# Reviewing a minibinder against methyltransferase H

A proline, flanked by a phenylalanine and a histidine, marks the binding site on ribosomal RNA large subunit methyltransferase H from Eubacteriales. Its loop adjoins helices that present both nonpolar and charged side chains.

Target sequence: MAVTLICVGKLKERFFTDAADEYLKRLRRLMPVTVIELPDEREPAAPSDALNDAVMRREGEKILQRIGAQDHVIAMCIDGKQVTSEGLAKKISSLFTEGKSNLTFIIGGSLGLHNSVIQRANERMSMSEMTFPHQLARVMLLEQLFRAAKINAGERYHK

Starting minibinder, 63 residues: SKNGKGDAGYPKDEIREFIPLIRAKIAVDEEGVRIGGRWADSARVFVVFLKFALARLEELLAR

Structure prediction before any mutation:
């Protein structure tokens, strides 16, 4: 099964990039993750709900173009189901056993995910009850994926 | 949080909310390093990242 992380926006600090790269390196030996970084849309100078929705919709369109019809899609959002590292490991293992070809995680930009992406997602997941900046959320998700991959690798050794 | 305003930087009120959460996560991960459990190696890496993030957020508050 291929594992992909779609992110909106760039990492803008060296320590974000360094941490993300370290976890991707560690993941390469356990469960390789491909990161697709999409450009964020320019936020309105005078924001409104309608203008913010338009930004999110354009970002969502780019996200949806990268998702195959058969992908299992997990949208990262605050109102999603919170999971432990063990719960995430079990989810990933079950998807492998079910024969899913692609697992795709999505982190939206600073305004969040448009409803079109939420409606496409097979499930919603949360790492915390509090919102983190999307750049920090990327690093945190990669760390959680590493923990999950290490759990599943340990389970294979124990049978 | 959805503040929706598209601020060019981190609003200081959000930074003040994040700092205690990051400090708490550092404390948990440092304890994990000390006891040497299953996650000690990952906790060592993540503590370094969190300390850089904390230092950056504290810089932004001081501006």
């Amino acid at each position: 099964m291929a594992v992909t992380l779609i992110c909106v926006g760039k990492l803008k600090e060296r320590f974000f990039t360094d941490a993300a790269d370290e976890y991707l390196k560690r993941l390469r030996r356990l469960m390789p993750v491909t990161v697709i970084e999409l450009p964020d849309e320019r936020e309105p100078a005078a924001p409104s709900d309608a203008l913010n929705d338009a930004v999110m919709r354009r970002e969502g369109e780019k996200i949806l173009q990268r998702i195959g019809a058969q992908d299992h899609v997990i949208a990262m959002c605050i109102d999603g189901k919170q999971v432990t590292s063990e719960g995430l490991a079990k989810k990933i293992s079950s998807l492998f056993t079910e024969g899913k070809s692609n697992l795709t995680f999505i982190i939206g930009g600073s305004l969040g995910l448009h409803n079109s992406v939420i409606q496409r997602a097979n499930e919603r997941m949360s790492m915390s009850e509090m919102t983190f900046p999307h750049q920090l959320a990327r690093v945190m998700l990669l760390e959680q994926l590493f923990r999950a991959a290490k759990i599943n690798a340990g389970e294979r050794y124990h049978k | 949080s959805k503040n929706g305003k598209g601020d060019a930087g981190y609003p200081k009120d959000e930074i003040r909310e994040f700092i205690p959460l990051i400090r708490a996560k550092i404390a948990v991960d440092e304890e994990g390093v000390r006891i040497g459990g299953r996650w000690a190696d990952s906790a060592r890496v993540f503590v370094v990242f969190l300390k850089f993030a904390l230092a950056r957020l504290e810089e932004l508050l001081a501006r």

The binder's first helix lies against target M130 to P133, while its second runs from target F15 past Y23 to I151. All structures here are predicted, and every statement about binding is computed from them rather than measured. Each round applies substitutions to the reference, the best design so far, and is compared with it.

## Round 1: V45->S/A53->Y

Predicted affinity holds level with V45->S/A53->Y, both in the second helix. Binder A53 touches only target F15, whereas tyrosine also reaches F16, P133 and L136. Serine gives up the valine's contact with target Y23, and the pose shifts. A gain and a loss may cancel, but the pair cannot show that. The start remains the reference.

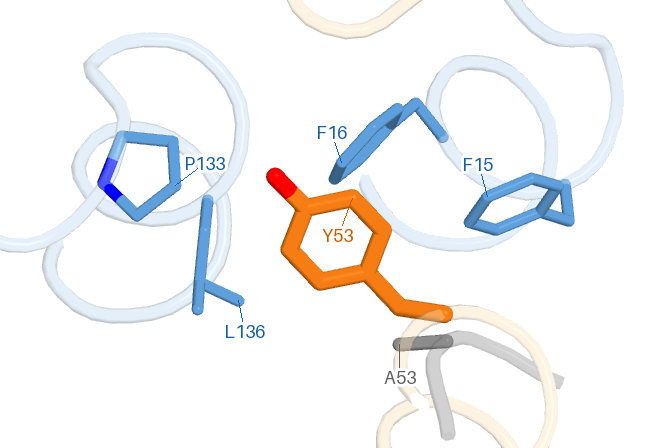
Binder A53->Y beside target F15, F16, P133 and L136, with the old side chain gray, the new one orange and target residues blue. Each close-up shows one of several predicted models, with close polar atoms joined by dashes; a bond that most other predictions lack is treated as absent in the text.

## Round 2: D7->L

With D7->L in the binder's N-terminal loop, predicted affinity rises sharply. The aspartate has no steady partner, but leucine settles against target F16 and P133. The binder repositions, its Y10 gaining a hydrogen bond to target H134 and its I22 meeting target F132. A nonpolar side chain probably suits this patch because it covers the rings without the cost of burying a charge. This design becomes the reference.

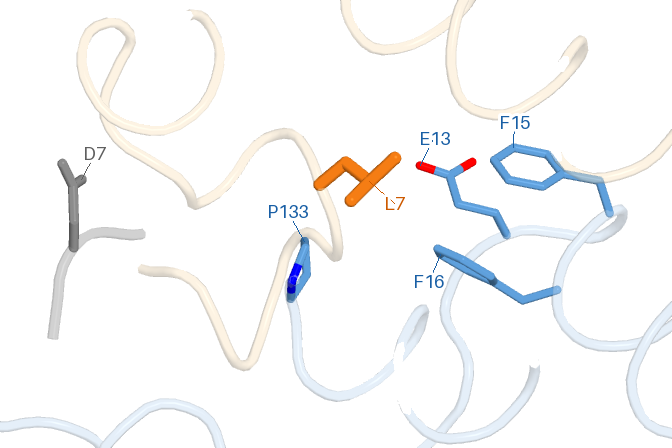
Binder D7->L near target E13, F15, F16 and P133, with the old binder laid onto the new pose.

## Round 3: N3->Q/G6->Q

The loop pair N3->Q/G6->Q is expected to hurt binding and is dropped. Binder N3 touches target D40 and hydrogen-bonds to S110; the longer glutamine does neither. Binder Q6 rests on target K12, but the hydrogen bond from binder Y10 to target H134 disappears. Lost polar contacts may explain the decline, though neither substitution can be singled out.

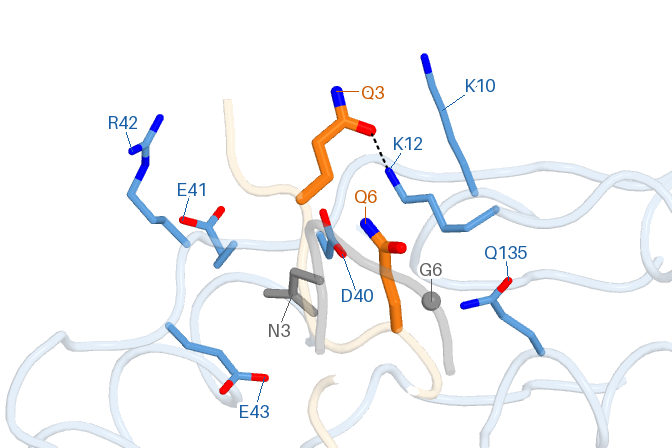
Binder N3->Q/G6->Q with target residues including K12, D40, E43 and Q135.

## Round 4: F49->I

F49->I, in the second helix, leaves computed binding about the same. The phenylalanine spans target F15, F16, A19, L136 and V139, while isoleucine retains only F16 and A19. New contacts elsewhere, including a backbone hydrogen bond between binder L7 and target E13, may compensate, or the ring may simply contribute little. The reference keeps F49.

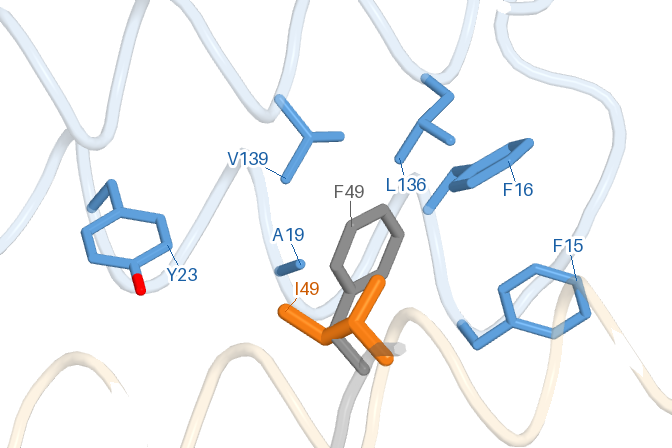
Binder F49->I among target F15, F16, A19, Y23, L136 and V139.

## Round 5: Y10->T

Predicted affinity falls steeply with the loop substitution Y10->T. Tyrosine lies against target P133 and hydrogen-bonds to H134, whereas threonine only grazes P133. Both carry a hydroxyl, so the likely difference is the ring, which covers the proline and holds the polar group far from the backbone. Binder Y10 stays.

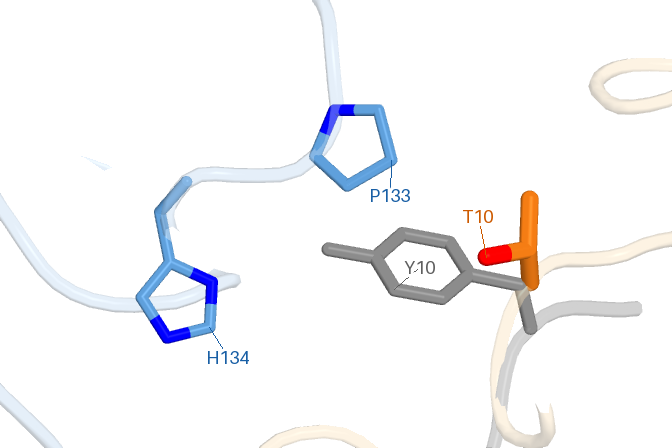
Binder Y10->T next to target P133 and H134.

## Round 6: F18->D/A53->L

Computed binding goes down with F18->D/A53->L, and neither is kept. In the first helix, binder F18 covers target F132 and P133; aspartate meets M130 instead. Binder L53 adds a contact with target L136, but binder L7 loses target P133 and binder Y10 loses its bond to target H134. Placing a charge by a nonpolar patch is a plausible cause, although it is not tested alone.

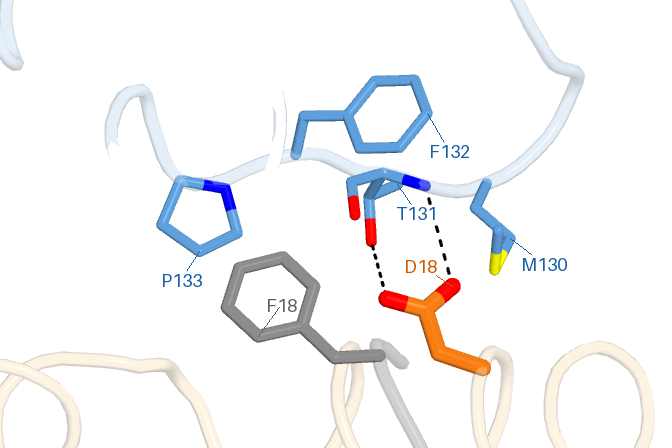
Binder F18->D alongside target M130, T131, F132 and P133.

## Round 7: N3->H

N3->H makes no appreciable difference to predicted affinity. Histidine leans on target E43 in place of the asparagine's contacts with D40 and S110. This end of the binder loop seems able to exchange partners, so the S110 hydrogen bond alone is unlikely to explain round 3. The reference is unchanged.

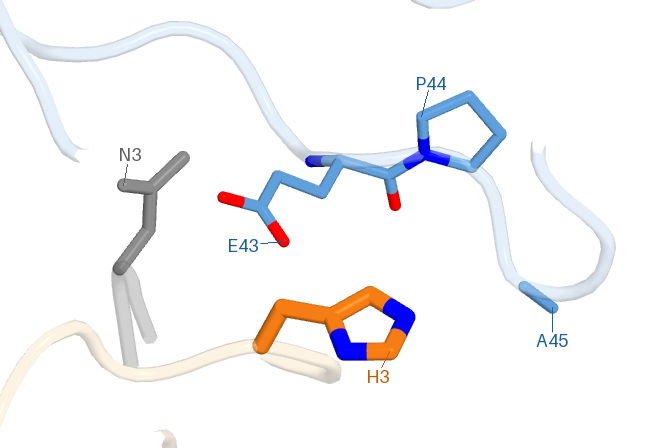
Binder N3->H near target E43, P44 and A45, with the old binder laid onto the new pose.

## Round 8: F46->Y

Predicted affinity is lower with F46->Y in the second helix. Tyrosine preserves the backbone hydrogen bond to target Y23 and the contacts with Y23, M140 and E143, but loses V139. The added hydroxyl may be too bulky or too polar for this largely hydrophobic spot. The substitution is not carried forward.

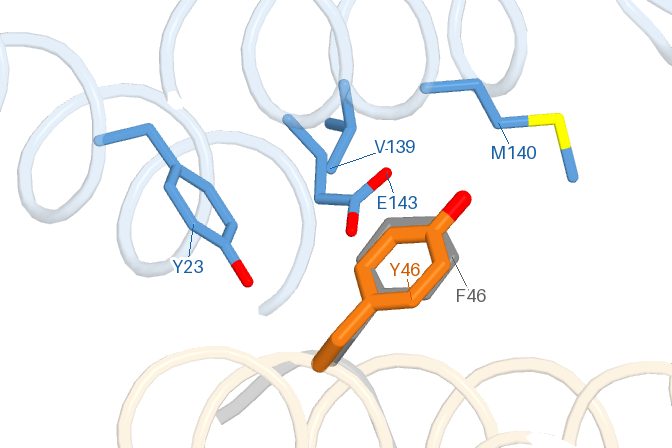
Binder F46->Y among target Y23, V139, M140 and E143.

## Round 9: G6->E/F46->A

Together, G6->E/F46->A leave predicted affinity roughly where it is. Alanine keeps the backbone hydrogen bond to target Y23 but sheds all of the ring's packing. Meanwhile binder E6 meets target K12, which glycine only brushes, and binder K25 forms a salt bridge with target E143. These gains could mask a cost of removing the ring. The reference stands.

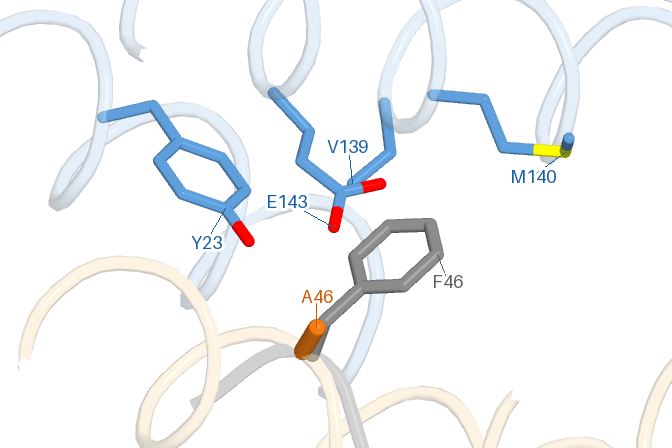
Binder F46->A with target Y23, V139, M140 and E143.

## Round 10: L21->N

Predicted affinity increases with L21->N in the first helix. Leucine touches target F132; asparagine keeps that contact, adds M130 and hydrogen-bonds to the backbone of T131. Binder E17 also gains a hydrogen bond to target T131, and binder L7 reaches target F15. A loop with available backbone polar groups may accommodate asparagine more easily than leucine. N21 joins L7 in the reference.

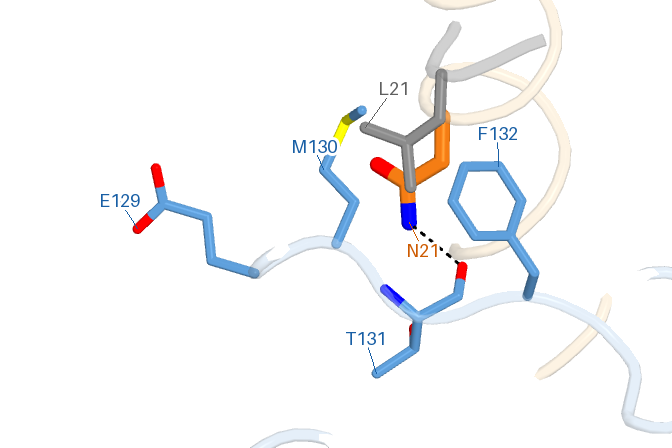
Binder L21->N beside target E129, M130, T131 and F132.

## Round 11: F49->I

On the updated reference, F49->I has little effect on computed binding. Isoleucine again holds target F16 and A19 while releasing F15, L136 and V139. Binder F46 now picks up target L136, which suggests that a neighbor can cover part of the vacated surface. The substitution is not adopted.

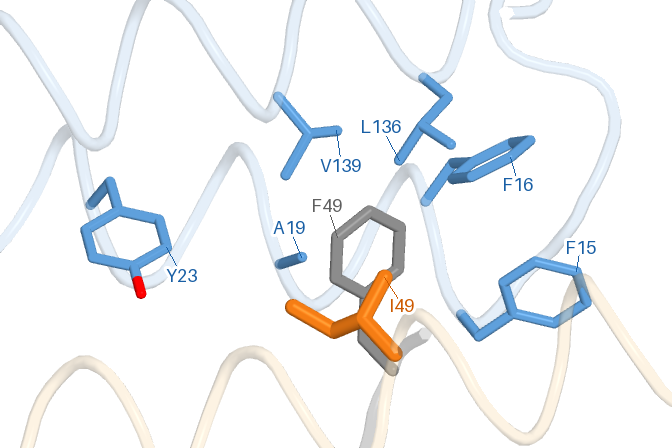
Binder F49->I facing target F15, F16, A19, Y23, L136 and V139.

## Round 12: F46->M

Predicted affinity is essentially unchanged by F46->M. Methionine retains the backbone hydrogen bond to target Y23 and lies against Y23, V139 and E143, though no longer M140. A flexible nonpolar chain appears to be an adequate stand-in for the ring. The reference keeps F46.

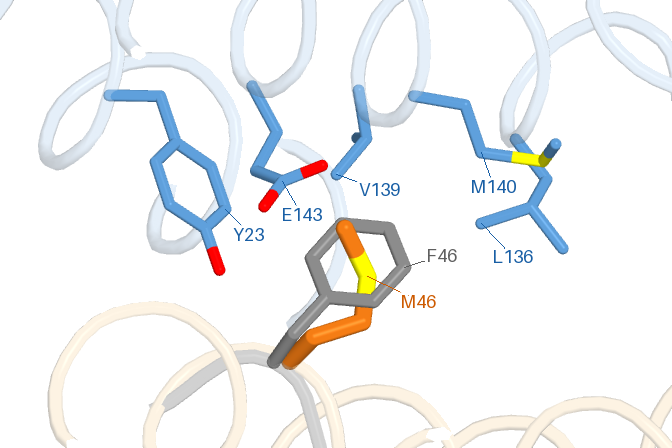
Binder F46->M amid target Y23, L136, V139, M140 and E143.

## Round 13: K2->E/Y10->N

K2->E/Y10->N is expected to hurt binding severely, and the pair is discarded. Neither lysine nor glutamate at binder position 2 has a stable partner. Binder Y10, however, touches target S110 and P133 and hydrogen-bonds to both the backbone and side chain of H134, all of which asparagine forfeits. Given round 5, losing the tyrosine is the likely main cause, though the charge reversal may contribute.

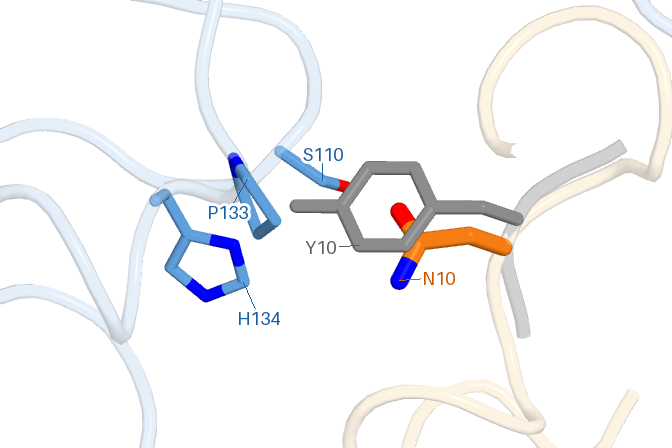
Binder Y10->N near target S110, P133 and H134.

## Round 14: F49->A

Computed binding stays about level with F49->A. Alanine only skims target F15 and A19, abandoning the ring's broad hydrophobic contact, while binder V45 gains target A19 and E22. Along with the isoleucine results, this suggests that binder F49 contributes less than its footprint implies. The reference does not change.

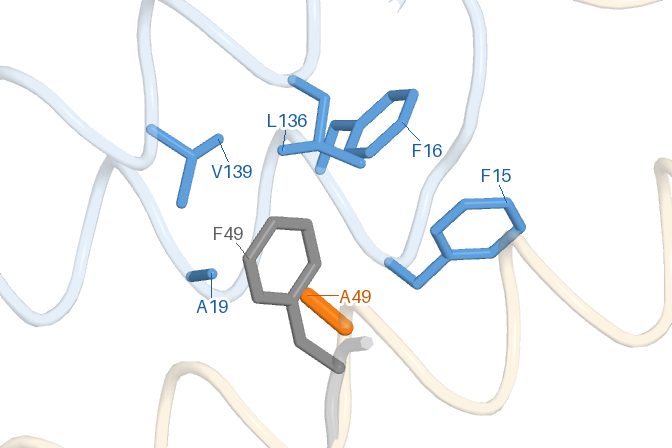
Binder F49->A opposite target F15, F16, A19, L136 and V139.

## Round 15: N21->G

N21->G is close to neutral for predicted affinity. Glycine loses the hydrogen bond to target T131 and scarcely reaches M130 and F132, while binder K25 gains a salt bridge to target E143. The asparagine's hydrogen bond therefore looks dispensable, and the benefit in round 10 may come partly from removing leucine. N21 remains in the reference.

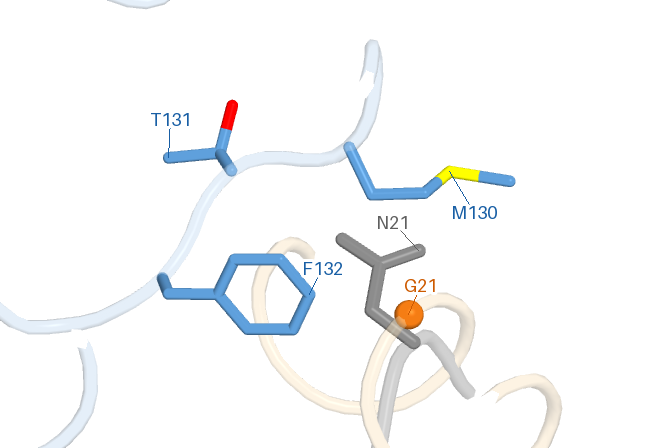
Binder N21->G by target M130, T131 and F132.

## Round 16: F46->M/F49->A

Computed binding goes up with F46->M/F49->A, although each is neutral alone on the same reference. Methionine now keeps all the contacts of binder F46, including target M140, which it misses in round 12. Binder A49 makes only glancing contact, and binder V45 again gains target A19 and E22. The substitutions lie a helical turn apart, so removing one ring may let methionine and the helix settle more comfortably. Both enter the reference.

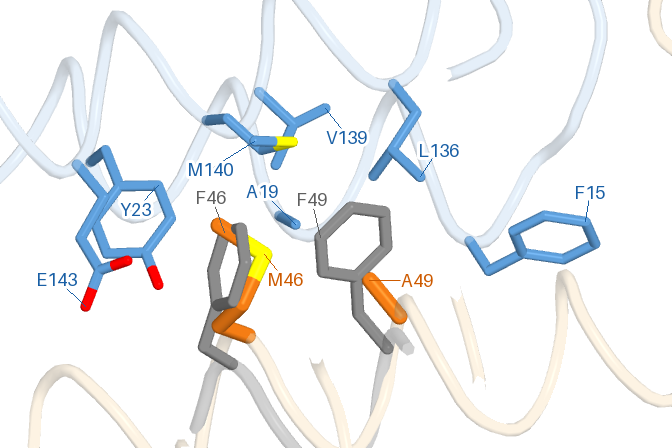
Binder F46->M/F49->A with target F15, A19, Y23, L136, V139, M140 and E143.

## Round 17: V45->L

Predicted affinity hardly moves with V45->L in the second helix. Leucine keeps the valine's contacts with target E22 and Y23 but loses A19. The extra bulk appears to find no useful new surface, and the reference retains V45.

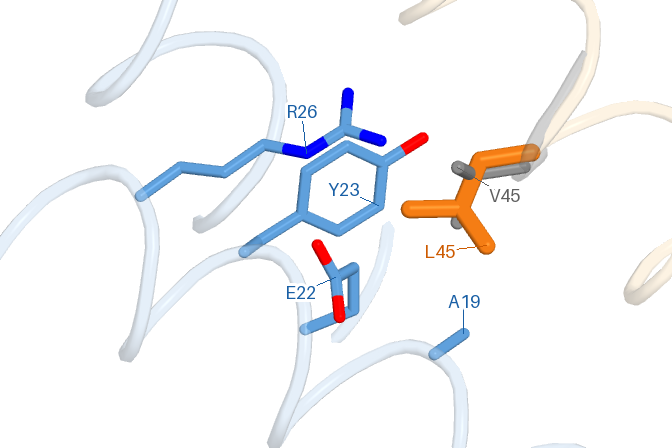
Binder V45->L near target A19, E22, Y23 and R26.

## The design with D7->L/L21->N/F46->M/F49->A

The best design overall comes from round 16. Its predicted affinity is far higher than that of the start, and its interface is modelled with confidence.

Final sequence: SKNGKGLAGYPKDEIREFIPNIRAKIAVDEEGVRIGGRWADSARVMVVALKFALARLEELLAR

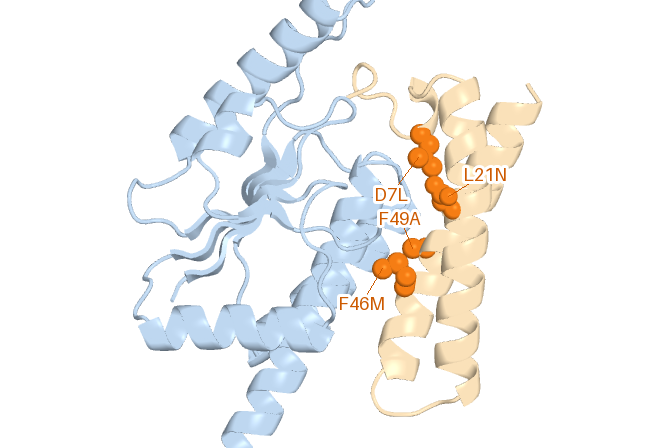
The whole final complex, with the target pale blue, the binder pale orange and side chains that differ from the start as orange spheres.

## What this target wants from a binder

The predictions most strongly favor covering target P133 and its surroundings. Binder position 7 does best with a nonpolar side chain, here leucine, against target F16 and P133. Position 10 favors tyrosine, which combines ring packing with hydrogen bonds to target H134. Binder F18 also appears worth keeping, on the evidence of one paired substitution. Position 21 favors asparagine over leucine, with glycine doing about as well as asparagine.

Along the second helix, the predictions favor fit over bulk: flexible methionine at binder position 46 together with small alanine at 49, and valine sufficing at 45. Binder W39 lies against target R147, K150 and I151, and binder S42 hydrogen-bonds to target Y23 and E143, but neither is varied, so their importance is untested.

The changes expected to hurt are aspartate at binder position 7, short polar residues at 10, tyrosine at 46 and probably aspartate at 18. Neighboring substitutions deserve evaluation together, since a pair can raise predicted affinity where neither does alone.